Mutating a helical minibinder against a bacterial YkoF domain protein

The target was a bacterial thiamin/hydroxymethyl pyrimidine-binding YkoF putative domain-containing protein: MSIITAQVSLYPLRQESIGPTIREAVRVFRRRGLNTRVGEMSTLVWGEEQAIFGALQEAFHQAAERGDTVMTVVLSNACPAPGHGSDPAPPGATK

The starting binder was a 90-residue minibinder: GYAALMRRLESLRQRAEALMEQLNAVPKGDDAALIAVIVAYPPLVQDHEAFKQALERAGDPESRRVLEELKALGREHNDEFMKVVQEVSQ

The site on the target centered on strands bearing Q7, Y11, L44, V70, T72 and V74. Beside them lay a loop carrying E40 and M41, and another running from P12 to Q15 near the helical I18. The binder faced this surface with its second and third helices.

All structures and effects here were computed, and none was confirmed by experiment. Each step mutated the reference, meaning the best design so far, and was compared with it. The starting binder was the first reference.

1. I38L/S89R altered both interface helices. The binder's I38 had packed on target Y11 and V70, while its S89 lay against target L13 and hydrogen-bonded to the backbone of target R14. The pair was predicted to diminish binding sharply. Leucine kept the isoleucine's partners, but arginine only grazed R14. Losing the backbone bonds and placing one positive side chain near another were plausible costs.

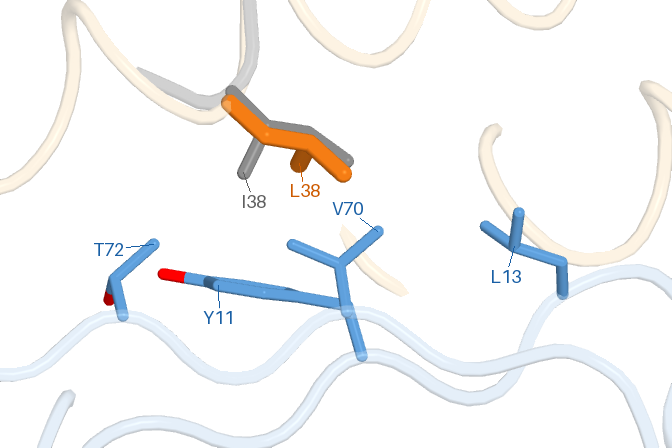
I38L beside target Y11, L13, V70 and T72, with the old side chain gray, the new one orange and target residues blue. Throughout, dashed lines are the polar contacts of just the one model drawn; a bond that most other predictions lack is treated as absent in the text.

2. In L34F/E49K/F81W, the binder's L34 had brushed target L13, its E49 had packed on target L44, and its F81 on target Y11. The variant scored far below the reference. F34 reached target Y11, L13 and V70, but K49 and W81 made little contact, and binder Y41 lost Y11. The larger rings may have crowded the packing around that tyrosine.

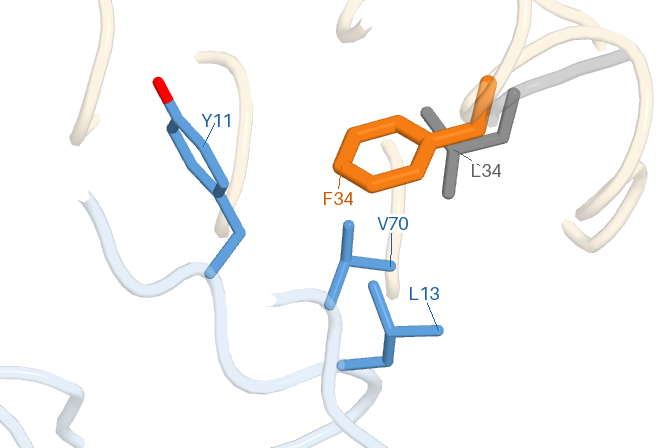
L34F with target Y11, L13 and V70.

3. L34K/N78T changed the same lightly engaged leucine and an asparagine that rested on target E40 and M41. This was expected to hurt badly. K34 sat near target R14, a likely repulsion, while T78 bonded to the backbone of target E40 but gave up the packing. Either could have been responsible.

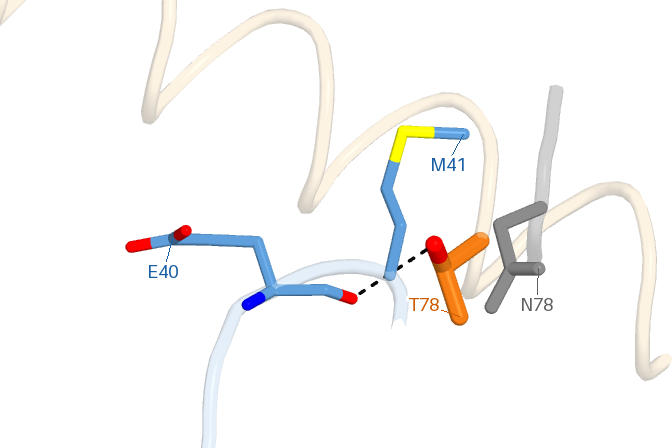
N78T with target E40 and M41.

4. D31W/P42G/L44V followed. The binder's D31 had formed a salt bridge with target R14 near the like-charged D68, its P42 had contacted target Q7 and T72, and its L44 had packed on target M41. Predicted binding was about unchanged. W31 and G42 held no steady contact and V44 hardly reached M41, so the old contacts seemed dispensable, or were offset by small gains elsewhere.

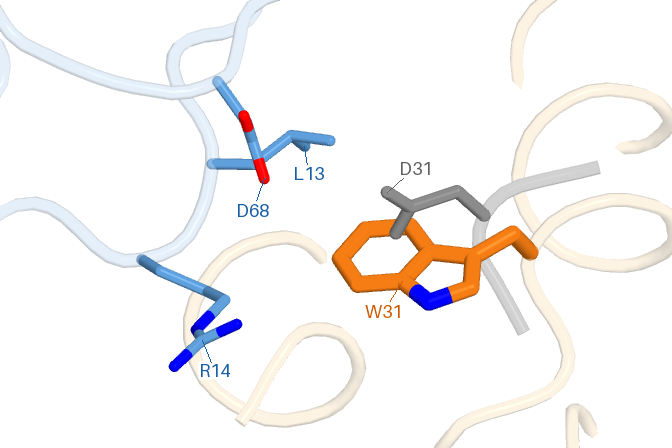
D31W with target L13, R14 and D68.

5. Y41R/N78H replaced a tyrosine lying on target Y11 and M41 and the asparagine against target E40 and M41. Together they were predicted to boost binding, and this design became the reference. R41 kept the tyrosine's packing and added a hydrogen bond to Y11, while H78 kept the asparagine's partners. Arginine's long aliphatic stem and polar tip may have suited this partly polar patch, though neither mutation was tested alone.

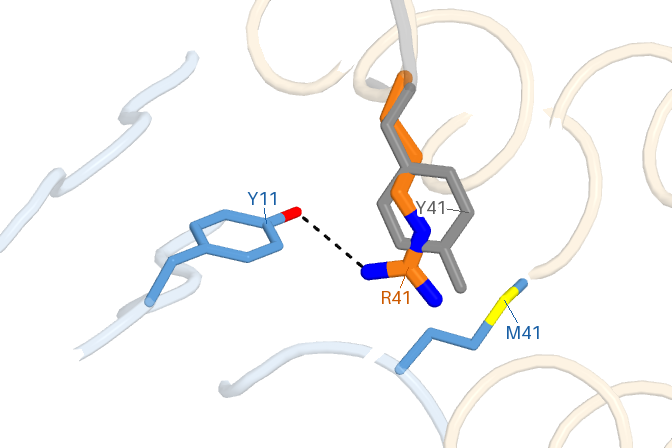
Y41R with target Y11 and M41.

6. Before Q53G/R75Q/S89E, the binder's Q53 had only skimmed the target, its R75 had packed on target E40, and its S89 had bonded to the backbone of target R14. The trio was predicted to destabilize the complex severely. E89 gained a salt bridge to R14 but lost the backbone bond, and Q75 drew away from E40. With both charges now tried at position 89, serine's fit looked more important than charge, although glycine could also have weakened the second helix.

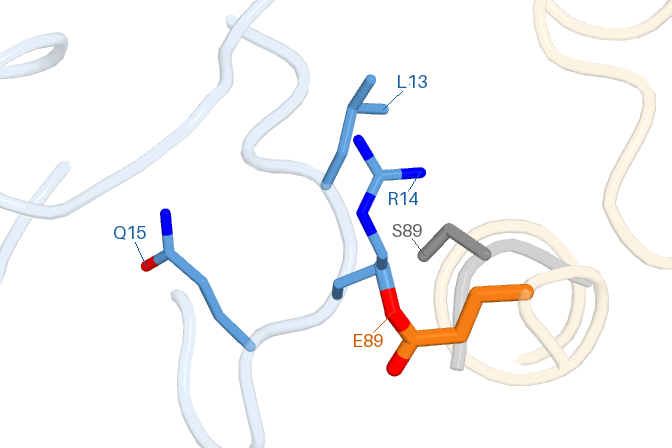
S89E with target L13, R14 and Q15.

7. R75Y/Q86N/Q90F involved the arginine on target E40, a glutamine bonded to the backbone of target P12 and Q15, and the terminal glutamine, which grazed the same loop. The design scored level with the reference. Y75 and N86 kept only faint contacts, while F90 packed on target R14 and Q15, perhaps compensating.

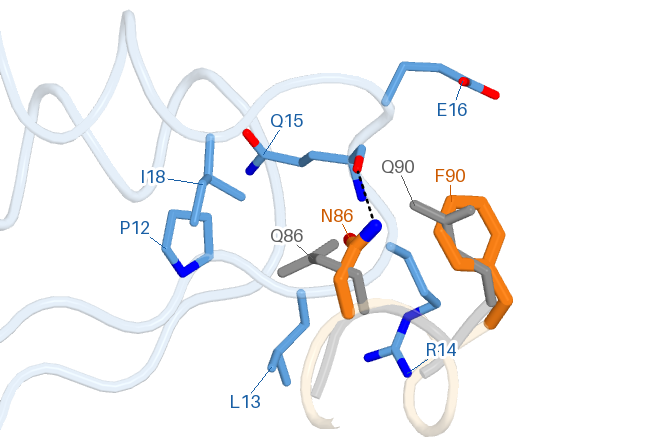
Q86N and Q90F along target P12 to E16 and I18.

8. Q46E/F81I/Q86N changed the binder's Q46 on target V74 and F81 on target Y11, and again shortened the loop-binding Q86. The result scored below the reference. E46 still packed on V74 and N86 bonded to the backbone of target Q15, but I81 scarcely reached Y11. Since Q86N had appeared in a neutral step, the lost aromatic ring was a reasonable suspect, as was the added charge.

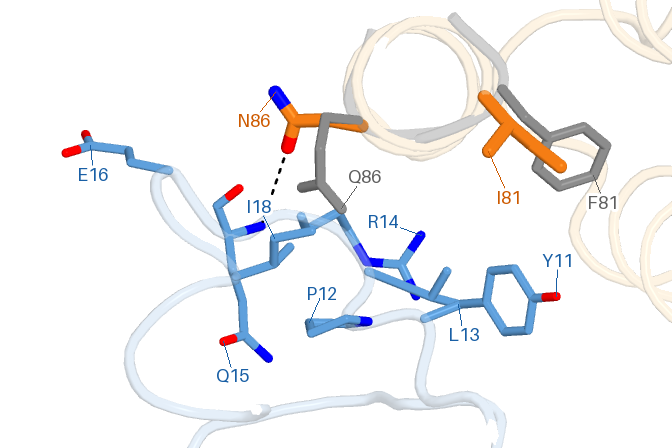
Q86N and F81I with target Y11, the P12 to E16 stretch and I18.

9. R41N/Q46D/Q90E replaced the arginine on target Y11 and M41, the glutamine on target V74, and the glutamine near target R14 and Q15. Predicted binding fell steeply. The binder could not be placed with confidence, so no new contacts could be read. Shortening two central side chains may have left them unable to reach their partners.

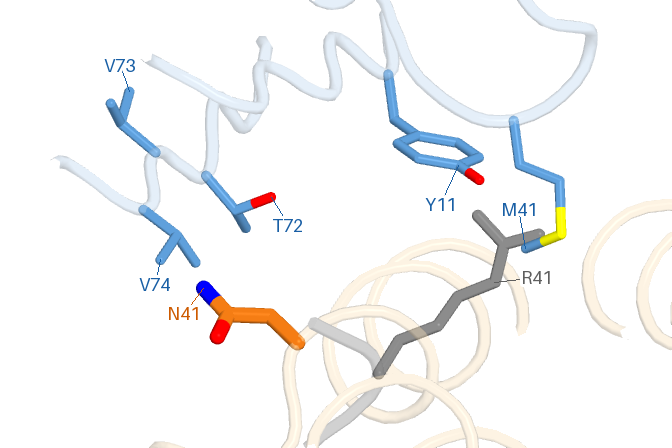
R41N with target Y11, M41, T72 and V74.

10. In L19A/P42E/V85I, the binder's L19 had no steady target contact, its P42 had packed on target T72, and its V85 had brushed target P12 and L13. The combination was predicted to stabilize the complex and was carried forward as the reference. E42 hydrogen-bonded to target Y11 and T72, and I85 packed on Y11, although binder R41 lost its packing. A carboxylate suits those hydroxyls, removing proline can relax a helix, and isoleucine extends valine's reach. The gain could not be assigned to any one mutation.

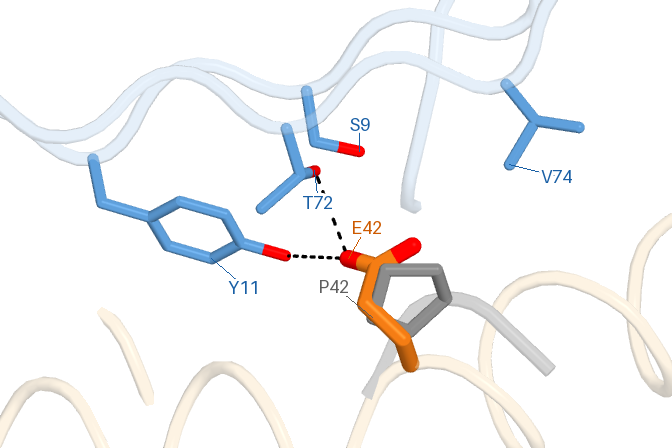
P42E with target S9, Y11, T72 and V74.

11. R41F/E42H exchanged two residues that hydrogen-bonded to target Y11, with E42 also bonding to target T72. The exchange was expected to hurt. F41 settled on target M41 and H42 on target V74, so neither engaged Y11. Giving up both polar partners at once may have been the cost.

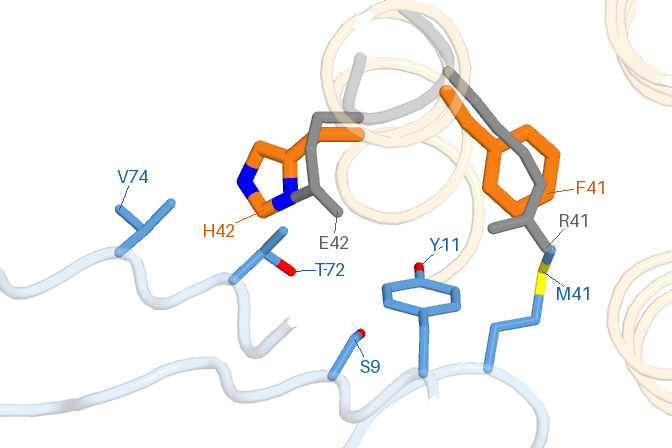
E42H and R41F with target S9, Y11, M41, T72 and V74.

12. E42D/H48Q/A58V shortened that glutamate, replaced a histidine on target E40 and M41, and enlarged an alanine with no steady contact. Little effect on binding was predicted. D42 kept only target T72, while Q48 hydrogen-bonded to E40 and still packed on M41. These similar side chains apparently preserved enough of the fit.

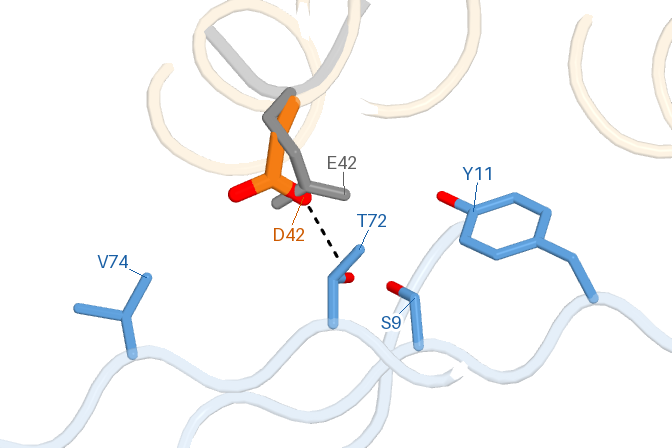
E42D with target S9, Y11, T72 and V74.

13. For Q46I/A58D/R75I, the binder's Q46 had rested on target V74, its R75 on target E40, and its A58 on nothing steadily. The variant scored alongside the reference. Both isoleucines inherited the old packing and D58 stayed clear, suggesting that position 75 did not need a positive charge.

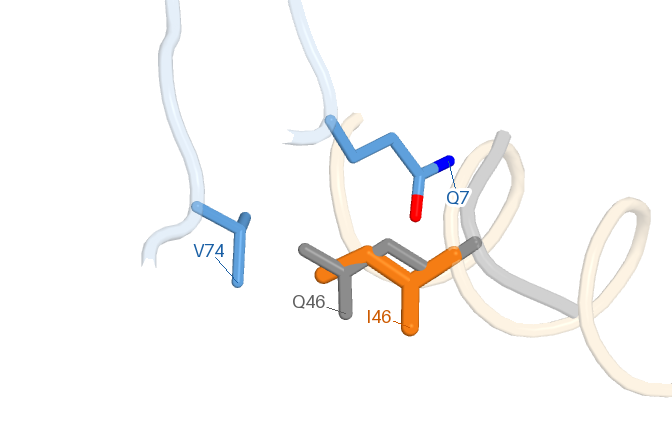
Q46I with target Q7 and V74.

14. E42L/Q46S/F81Y removed the glutamate bonded to target Y11 and T72, shrank the glutamine on target V74, and added a hydroxyl to the ring on Y11. It was expected neither to help nor to hurt. L42 took over V74, S46 hydrogen-bonded to target Q7, and Y81 stayed on Y11. The glutamate's bonds thus seemed replaceable by other contacts.

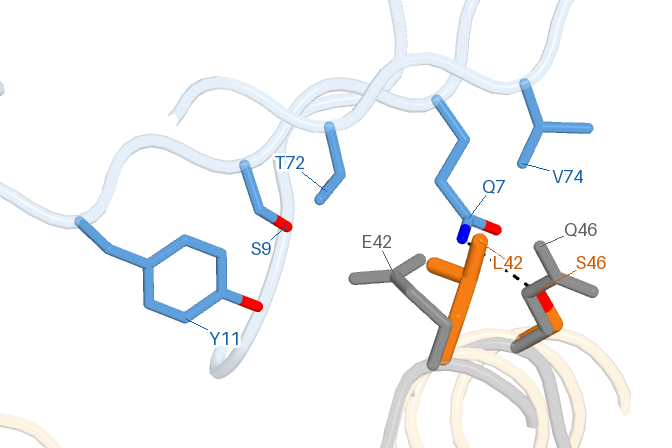
E42L and Q46S with target Q7, S9, Y11, T72 and V74.

15. I38K/E42G/V45F altered the binder's I38 on target Y11 and V70, E42 on target Y11 and T72, and V45 on target M41. A large loss of binding was predicted, and no reliable placement emerged. Glycine at 42 had been tolerated in step 4, so a charge against the hydrophobic V70 or excess bulk beside M41 seemed the likelier cause.

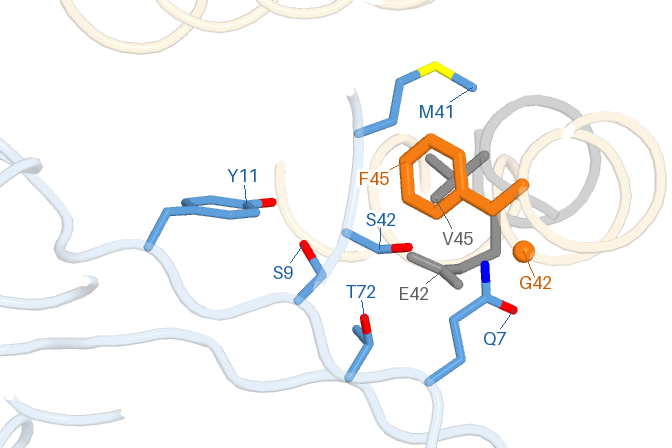
V45F and E42G with target Q7, S9, Y11, M41, S42 and T72.

16. V45T/A50D/E56R changed the valine on target M41, an alanine without steady contact, and a glutamate salt-bridged to target R37. The modelled complex was about as stable as before. T45, shaped like valine, kept M41 and gained a backbone hydrogen bond with target Q7. R56 now faced the like-charged R37, so that salt bridge probably mattered little.

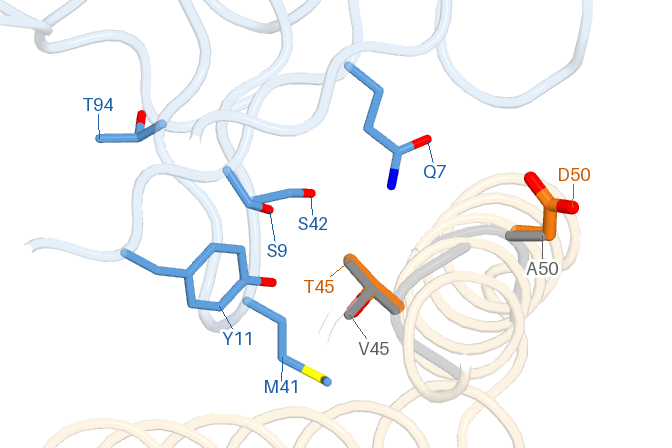
V45T and A50D with target Q7, S9, Y11, M41, S42 and T94.

17. R57L/M82T paired an arginine lacking steady contact with a methionine packed on target Y11 and I18. Predicted binding held steady. T82 retained both partners and binder H78 also reached Y11, so methionine's length appeared unnecessary.

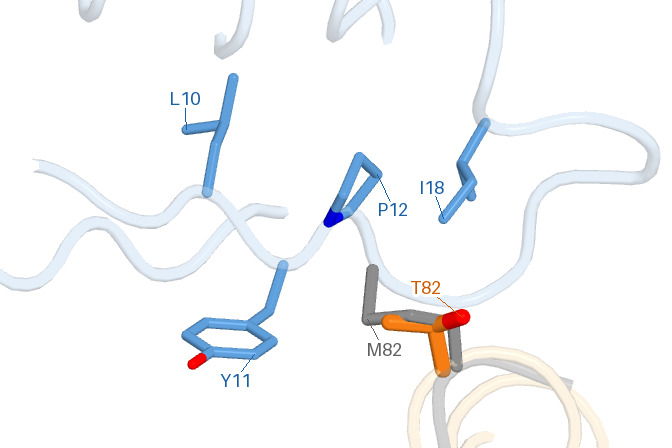
M82T with target L10, Y11, P12 and I18.

18. L44V/H77S trimmed two binder residues that packed on target M41. The design scored much like the reference. Both replacements only grazed M41, and binder R41 lost its bond to target Y11. The remaining neighbors of M41 may have covered it adequately.

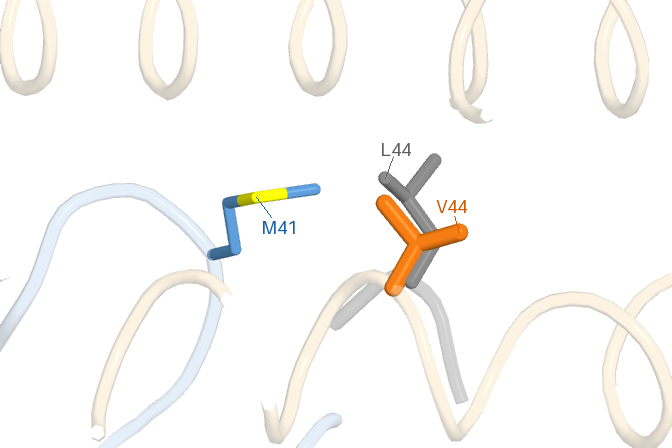
L44V with target M41.

19. R41K/H78E replaced the arginine bonded to target Y11 and the histidine on target E40 and M41. No real change in binding was expected. K41 made only light contact and E78 packed on M41 alone. The contacts did not explain this tolerance, which cautioned against crediting step 5 to the arginine's hydrogen bond.

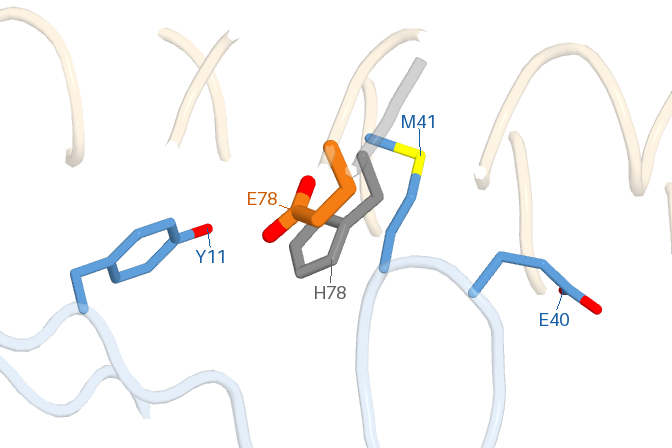
R41K/H78E, showing H78E with target Y11, E40 and M41.

The best design overall came from step 10 and carried L19A/Y41R/P42E/N78H/V85I. It scored far above the starting binder, with a confidently predicted interface: GYAALMRRLESLRQRAEAAMEQLNAVPKGDDAALIAVIVAREPLVQDHEAFKQALERAGDPESRRVLEELKALGREHHDEFMKVIQEVSQ

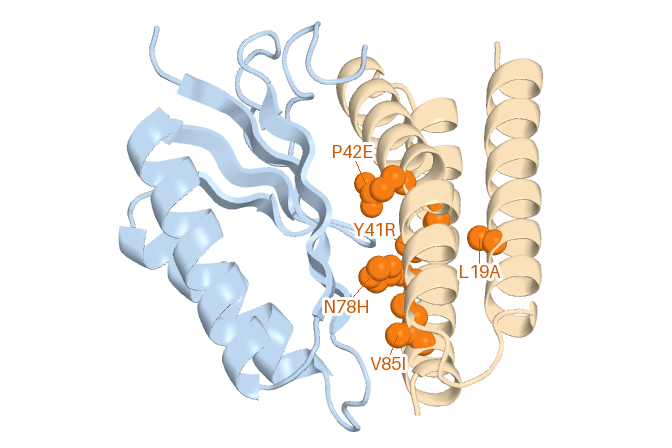
The final complex, with the target pale blue, the binder pale orange and side chains that differ from the start as orange spheres.

The predictions favored a binder that surrounded target Y11 and M41 and held the backbone of the P12 to Q15 loop, though mutations always came in groups and single-position lessons remain inferences. Around Y11, they favored isoleucine at binder positions 38 and 85, phenylalanine or tyrosine at 81, and arginine or lysine at 41. Glutamate at 42 could bond to target Y11 and T72, but aspartate and leucine also served. Target M41 suited a small branched residue at binder 45, with histidine or a comparable polar residue at 48 and 78. The loop suited serine at binder 89, supported by glutamine at 86. Binder positions 31, 44, 56, 75, 77 and 82 appeared more forgiving.

The changes to avoid were those found in designs with weaker predicted binding: long charged residues at binder 89, lysine at 34 or 38, large rings at 34 or 45, tryptophan or isoleucine at 81, acids at 46, and replacing arginine at 41 with asparagine or phenylalanine.